# Nanobody design against a Saccharopolyspora carrier domain

The target is a carrier domain-containing protein from Saccharopolyspora, and the sequence used may be just one domain of it. The binder is a 120-residue nanobody, numbered sequentially rather than by an antibody scheme.

Target sequence: MTEDLESVLLALWRETLSHDDLDADSNFFVHGGHSLLGLVMLERVQELTGADLPLADLFECPTPARLGERVRAATADDPAPAPDSPC

Starting nanobody: QVQLQESGGGSVQAGGSLRLSCVASGSSIRFDIMDWYRQAPGKQRELVAGIYLNGAAYYGDFVKGRFTISRDNAKNTVYLQMDSLKPEDTAVYYCAALYITPSDDVDEYWGHGTQVTVSS

The site on the target comprises helical residues F29, V30, S35, L36, L39, L55, A56, F59, E60 and R66, and loop residues N27, G32, G33, H34 and P62. At the start, the nanobody's CDR1, CDR2 and framework gathered around the target's G32–L36 stretch, while CDR3 covered F29, V30, F59 and P62.

Every structure and outcome here was computed by a prediction model, not measured in an assay. Each round altered the current lead, initially the starting nanobody, and was compared with it. Substitutions always refer to the binder.

## 1. I100→F + D104→E

This CDR3 pair was predicted to destabilize the complex. I100 had rested against the target's F29 and V30, and the backbone of D104 had hydrogen-bonded to its N27. The variant could not be placed reliably. Both new side chains are larger, so crowding is conceivable, but neither was tested alone here.

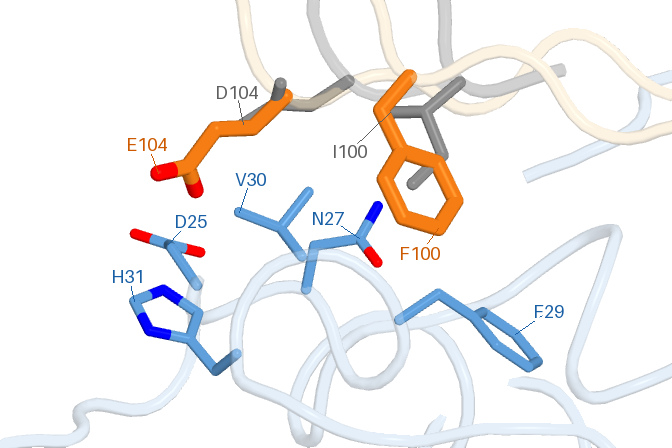
I100→F + D104→E near target N27, F29 and V30, with old side chains gray, new ones orange and target residues blue. Here and below, any dashes link polar atoms that lie close in one sampled model; the discussion ignores those that don't recur across predictions.

## 2. Y59→F

Predicted binding was essentially unchanged by Y59→F, and the current lead stayed. Either ring at this CDR2 position only grazed the target's L36, so the tyrosine hydroxyl apparently contributed little.

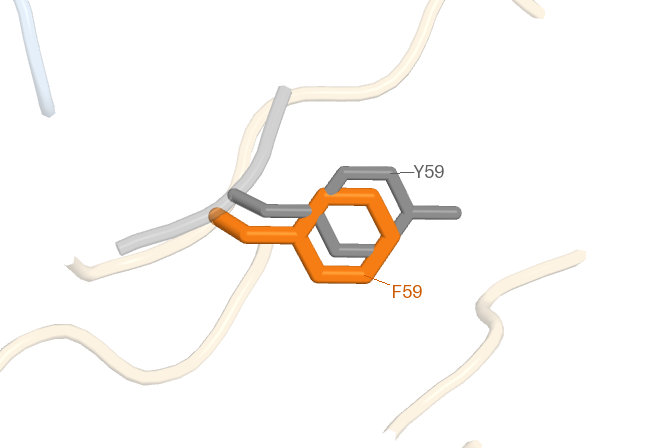
Y59→F, with no target residue close enough to be drawn.

## 3. D35→Q + Y52→Q

With these two glutamines, predicted binding was much weaker. D35 in CDR1 had hydrogen-bonded to the target's S35. Y52 in CDR2 had bonded to the backbone of target G32 and G33 while leaning on H34. Glutamine can also hydrogen-bond, but with different reach and geometry, and no dependable pose emerged.

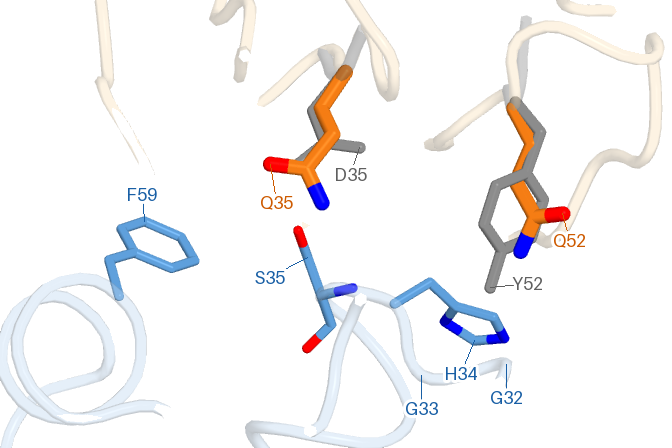
D35→Q + Y52→Q laid onto the earlier pose, beside target G32, G33, H34 and S35.

## 4. D107→I + E108→Y

Replacing these two CDR3 acids was predicted to stabilize the complex, and the variant became the current lead. Position 107 had no consistent target contact before or after. Y108 kept the contact that E108 had made with the target's F59, without placing a negative charge near its E60. Because the substitutions came together, the gain cannot be assigned to that charge or to either position.

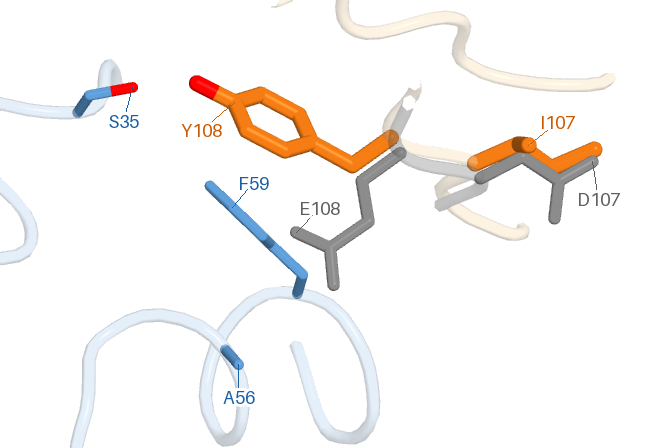
D107→I + E108→Y near target S35, A56 and F59.

## 5. I100→V

Shortening I100 to valine weakened predicted binding. Isoleucine had sat firmly against the target's F29 and V30, whereas valine only brushed them and N27. This CDR3 position probably needs isoleucine's extra carbon to reach the hydrophobic patch.

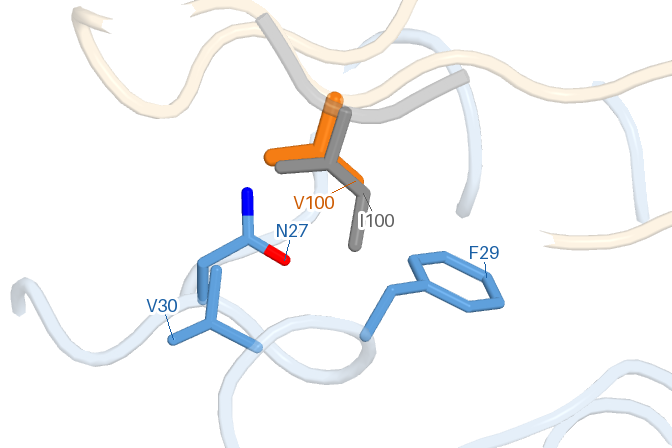
I100→V beside target N27, F29 and V30.

## 6. D35→T + V106→I + Y108→M

This combination was predicted to destabilize the complex severely. In the current lead, D35 bonded to the target's S35, V106 lay against its F59 and P62, and Y108 also met F59. The CDR3 replacements remained hydrophobic, while threonine removed a charge from CDR1. Without a trustworthy pose, their effects could not be separated.

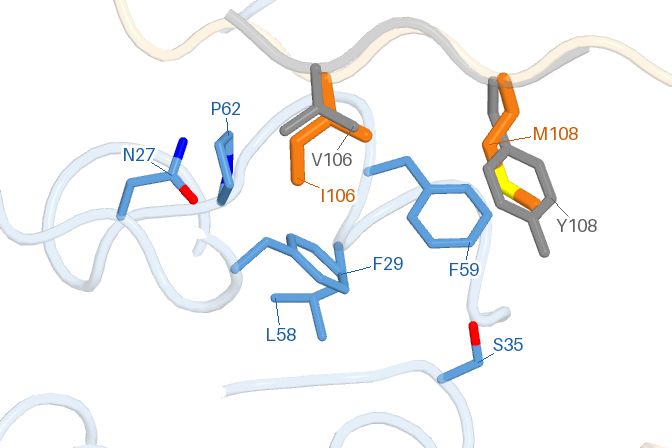
V106→I and Y108→M laid onto the earlier pose, near target F29, F59 and P62.

## 7. D104→I

On its own, D104→I made predicted binding far weaker. In the current lead, D104 touched the target's V30 as well as bonding to N27 through its own backbone. Isoleucine has the same backbone groups, yet the variant found no convincing pose. A branched, nonpolar side chain may disfavor the CDR3 shape that presents this bond.

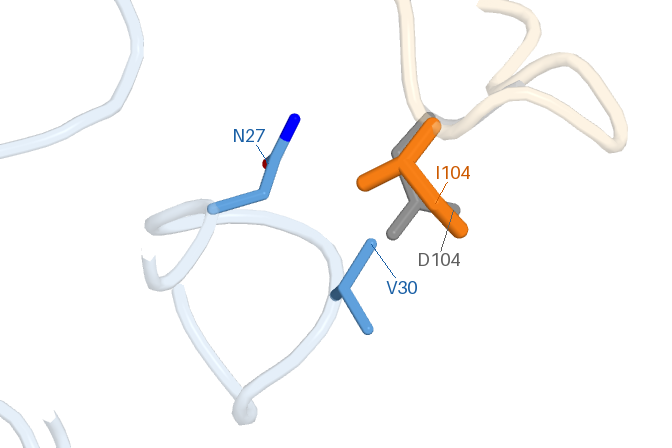
D104→I beside target N27 and V30.

## 8. I33→N + D35→L

A large predicted destabilization followed these CDR1 substitutions, and the binder's placement became uncertain. Asparagine put a polar group where I33 had nestled against the target's H34. Leucine removed the carboxylate that had bonded to its S35. Either mismatch could have contributed.

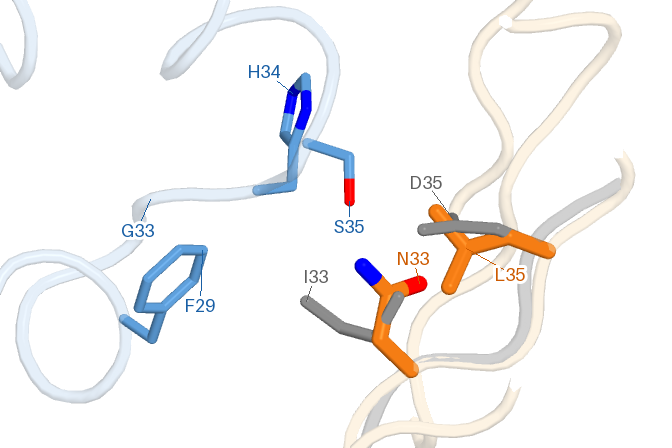
I33→N + D35→L laid onto the earlier pose, near target F29, H34 and S35.

## 9. Y52→R

Predicted binding was stronger with Y52→R, which was carried forward. Arginine preserved the hydrogen bonds to the backbone of target G32 and G33, and its close packing shifted from H34 to G32. Glycines leave the backbone accessible, and a long, flexible side chain with several hydrogen-bond donors plausibly suits those carbonyls better than a rigid phenol does.

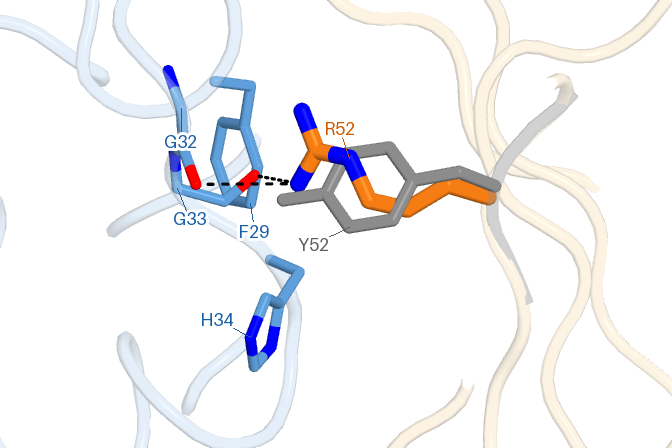
Y52→R near target G32, G33 and H34.

## 10. R52→Y + Y58→F + Y108→D

Together, these substitutions were predicted to destabilize the complex sharply, leaving no reliable pose. The first undid the previous gain at target G32 and G33. The second took the hydroxyl from a CDR2 ring lying against target H34 and L36. The third replaced a ring touching target F59 with a short acid. The reversal probably explains only part of the loss, since earlier leads had held their pose with Y52.

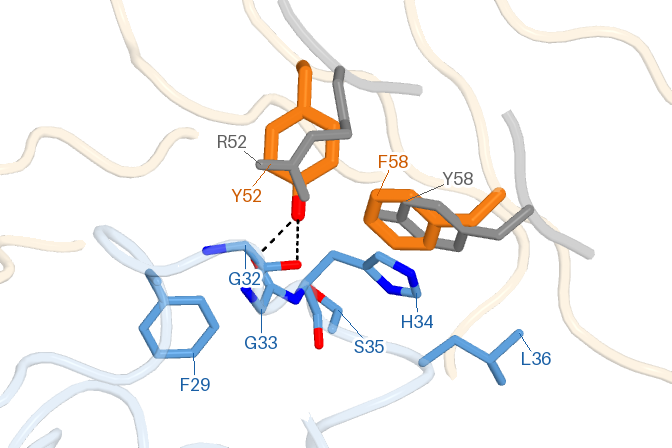
R52→Y and Y58→F near target G32, G33, H34 and L36.

## 11. D35→N + Y58→W + V106→L

Predicted binding fell steeply for this variant, whose position could not be resolved. Asparagine resembles aspartate in shape but offers the target's S35 an uncharged partner. Tryptophan added bulk beside target H34 and L36, and leucine did so beside F59 and P62. Similar chemistry at each position was not enough in combination.

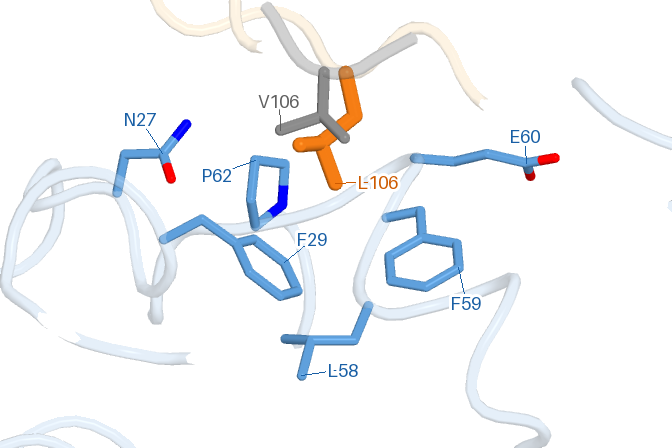
V106→L laid onto the earlier pose, near target F59 and P62.

## 12. D35→S + Y58→F + Y59→H

Here the complex was predicted to be much less stable, with no clear binding arrangement. Serine has less reach than D35 toward the target's S35, and F58 lacks the hydroxyl of the ring that met its H34 and L36. The binder's Y59 had only skimmed L36, making it a less obvious suspect, though nothing was isolated.

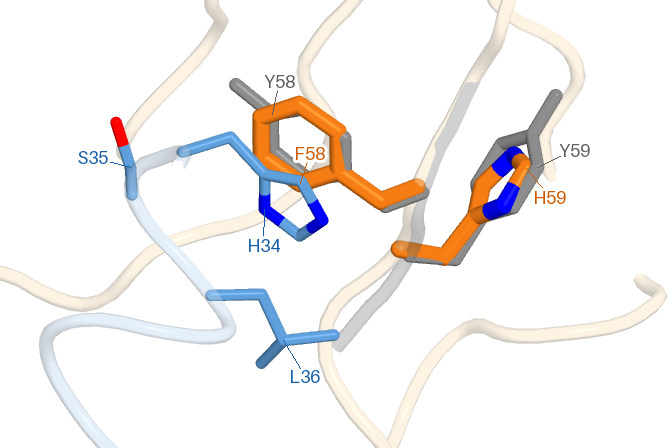
Y58→F and Y59→H laid onto the earlier pose, near target H34, S35 and L36.

## 13. V106→I + Y108→D

This CDR3 pair gave far weaker predicted binding. The nanobody adopted a different pose: I106 met the target's L36 and L37 instead of F59 and P62, and D108 met H34 instead of F59. Altering both neighbors may have loosened the hold on the target's F59, and the new contacts evidently did not compensate.

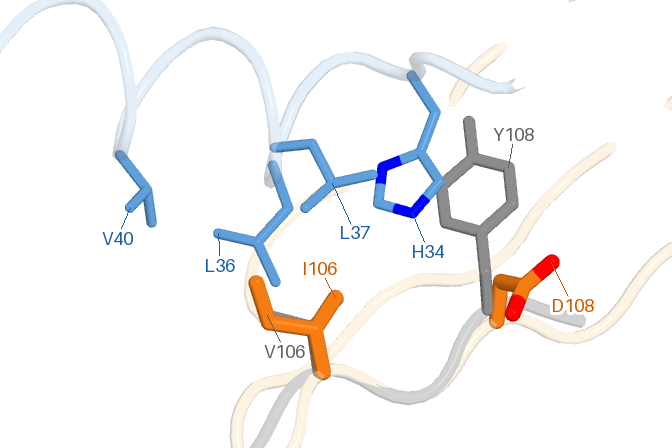
V106→I + Y108→D with the old binder laid onto the new pose, near target H34, L36, L37 and V40.

## 14. D35→Q

D35→Q alone was predicted to destabilize the complex greatly. The current lead's hydrogen bond to target S35 gave way to an unresolved pose. This isolated one substitution from round 3 and suggested that the serine needs a short, charged acceptor. It also fit the losses in every earlier combination that replaced D35.

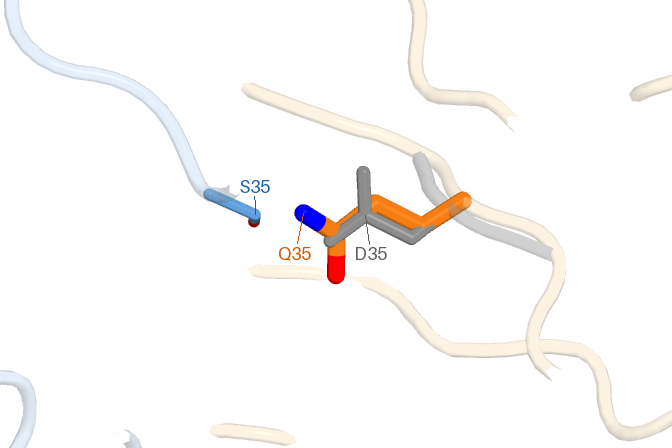
D35→Q laid onto the earlier pose, beside target S35.

## 15. D35→F + Y58→G

Much weaker binding was predicted for this pair, and no credible pose was found. Phenylalanine cannot reproduce D35's hydrogen bond to the target's S35, while glycine removes the entire side chain that covered its H34 and L36. Both changes may have undermined recognition of the same short stretch.

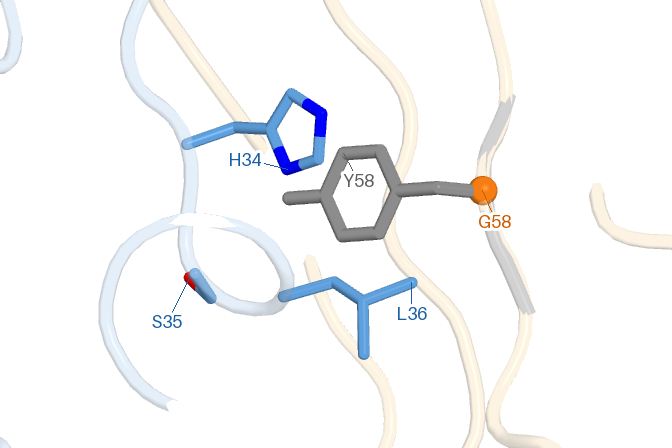
Y58→G laid onto the earlier pose, near target H34, S35 and L36.

## 16. Y59→E + V106→F

The predicted complex was substantially destabilized by these substitutions. The binder's E59 stayed marginal to target L36, as tyrosine had been. F106 retained the contact with target F59 but lost P62, and the binder's D104 no longer touched V30. The larger ring may have displaced CDR3, although an effect of the new acid cannot be excluded.

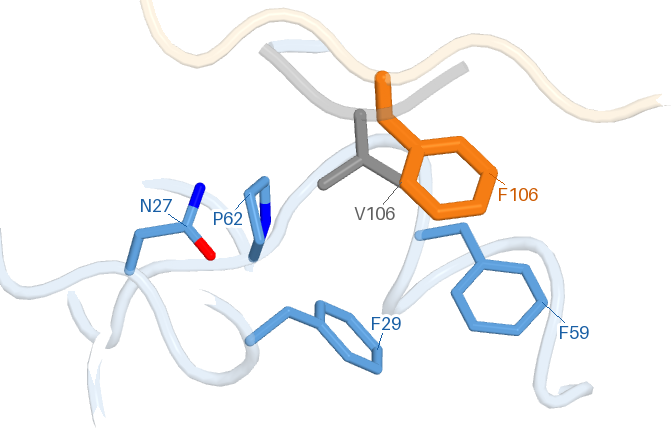
V106→F near target N27, F29, F59 and P62.

## 17. F31→I + Y108→I

These isoleucines left predicted binding about level, and neither was kept. Position 31 in CDR1 made no persistent target contact in either form. I108 lay against the target's F59 just as tyrosine had, suggesting that this contact does not require an aromatic ring.

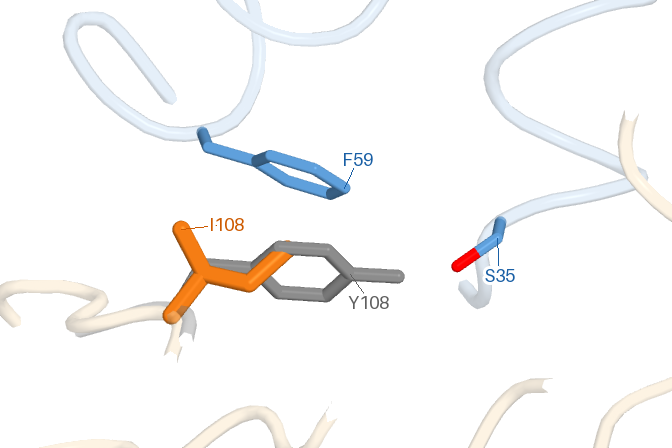
Y108→I near target S35 and F59.

## 18. R30→T + Y59→F + Y108→E

This trio was predicted to stabilize the complex and became the current lead. Position 30 in CDR1 had no regular target contact either way, and the binder's F59 still only grazed target L36. E108 kept the contact with target F59 but restored the like charge near E60. These contacts do not explain the gain, though they caution against crediting round 4 to removal of that charge.

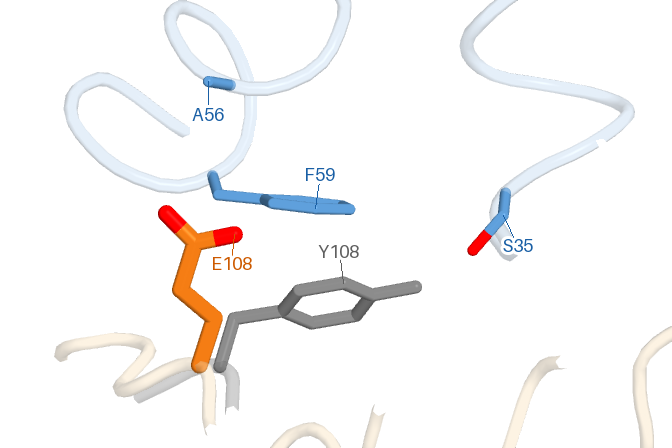
Y108→E near target S35, A56 and F59.

## 19. D104→E

D104→E made no appreciable difference to predicted binding and was not retained. Glutamate preserved the backbone bond to the target's N27 and the contact with V30. Elsewhere, the binder's I33 lost touch with target F29, and E108 was no longer close to target E60. This tolerance hints that I100→F drove the loss in round 1, although the background differed.

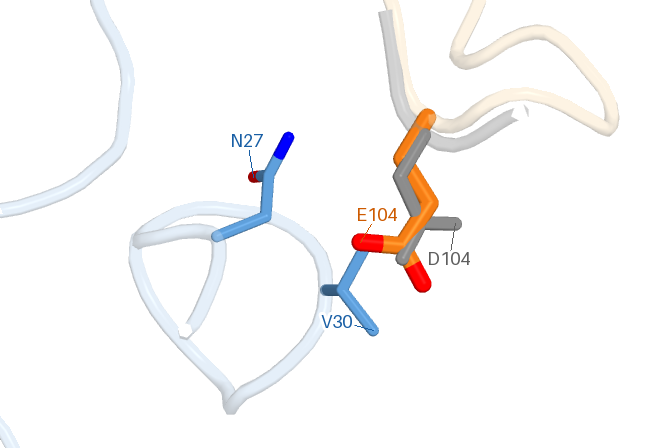
D104→E beside target N27 and V30.

## The final design and what the target favors

The best design overall came from round 18. It differed from the start by R30→T + Y52→R + Y59→F + D107→I, with position 108 back at glutamate. Its predicted binding was far stronger than the starting nanobody's, and its interface was modelled with confidence.

Final sequence: QVQLQESGGGSVQAGGSLRLSCVASGSSITFDIMDWYRQAPGKQRELVAGIRLNGAAYFGDFVKGRFTISRDNAKNTVYLQMDSLKPEDTAVYYCAALYITPSDDVIEYWGHGTQVTVSS

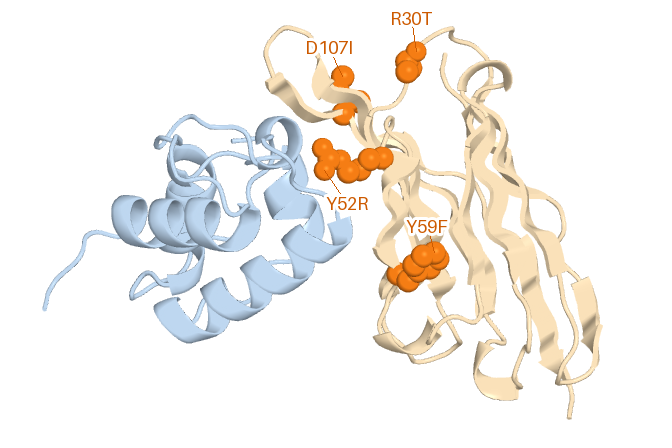
The final complex, with the target pale blue, the binder pale orange and side chains that differ from the start as orange spheres.

Around the target's G32–L36 stretch, the predictions favor precise polar partners: aspartate at binder position 35 for the target's S35, and arginine at 52 for the G32 backbone. The binder's I33 covered target F29 and H34, and Y58 covered H34 and L36. Both are worth keeping, though they were only changed in combinations. Framework Y37 and L47, never varied, added contacts with target L55 and with S35, L36 and L39, respectively.

Over the target's F29, V30, F59 and P62, the predictions favor fitted aliphatic side chains in CDR3: L98 (also never varied), I100 and V106. An acid, either aspartate or glutamate, suited binder position 104. Position 108 accommodated glutamate, tyrosine or isoleucine against the target's F59.

The predictions argue against replacing D35, shortening I100 or putting isoleucine at 104. Bulkier residues at 100 or 106 and aspartate at 108 also look risky, although each was tried only alongside other substitutions.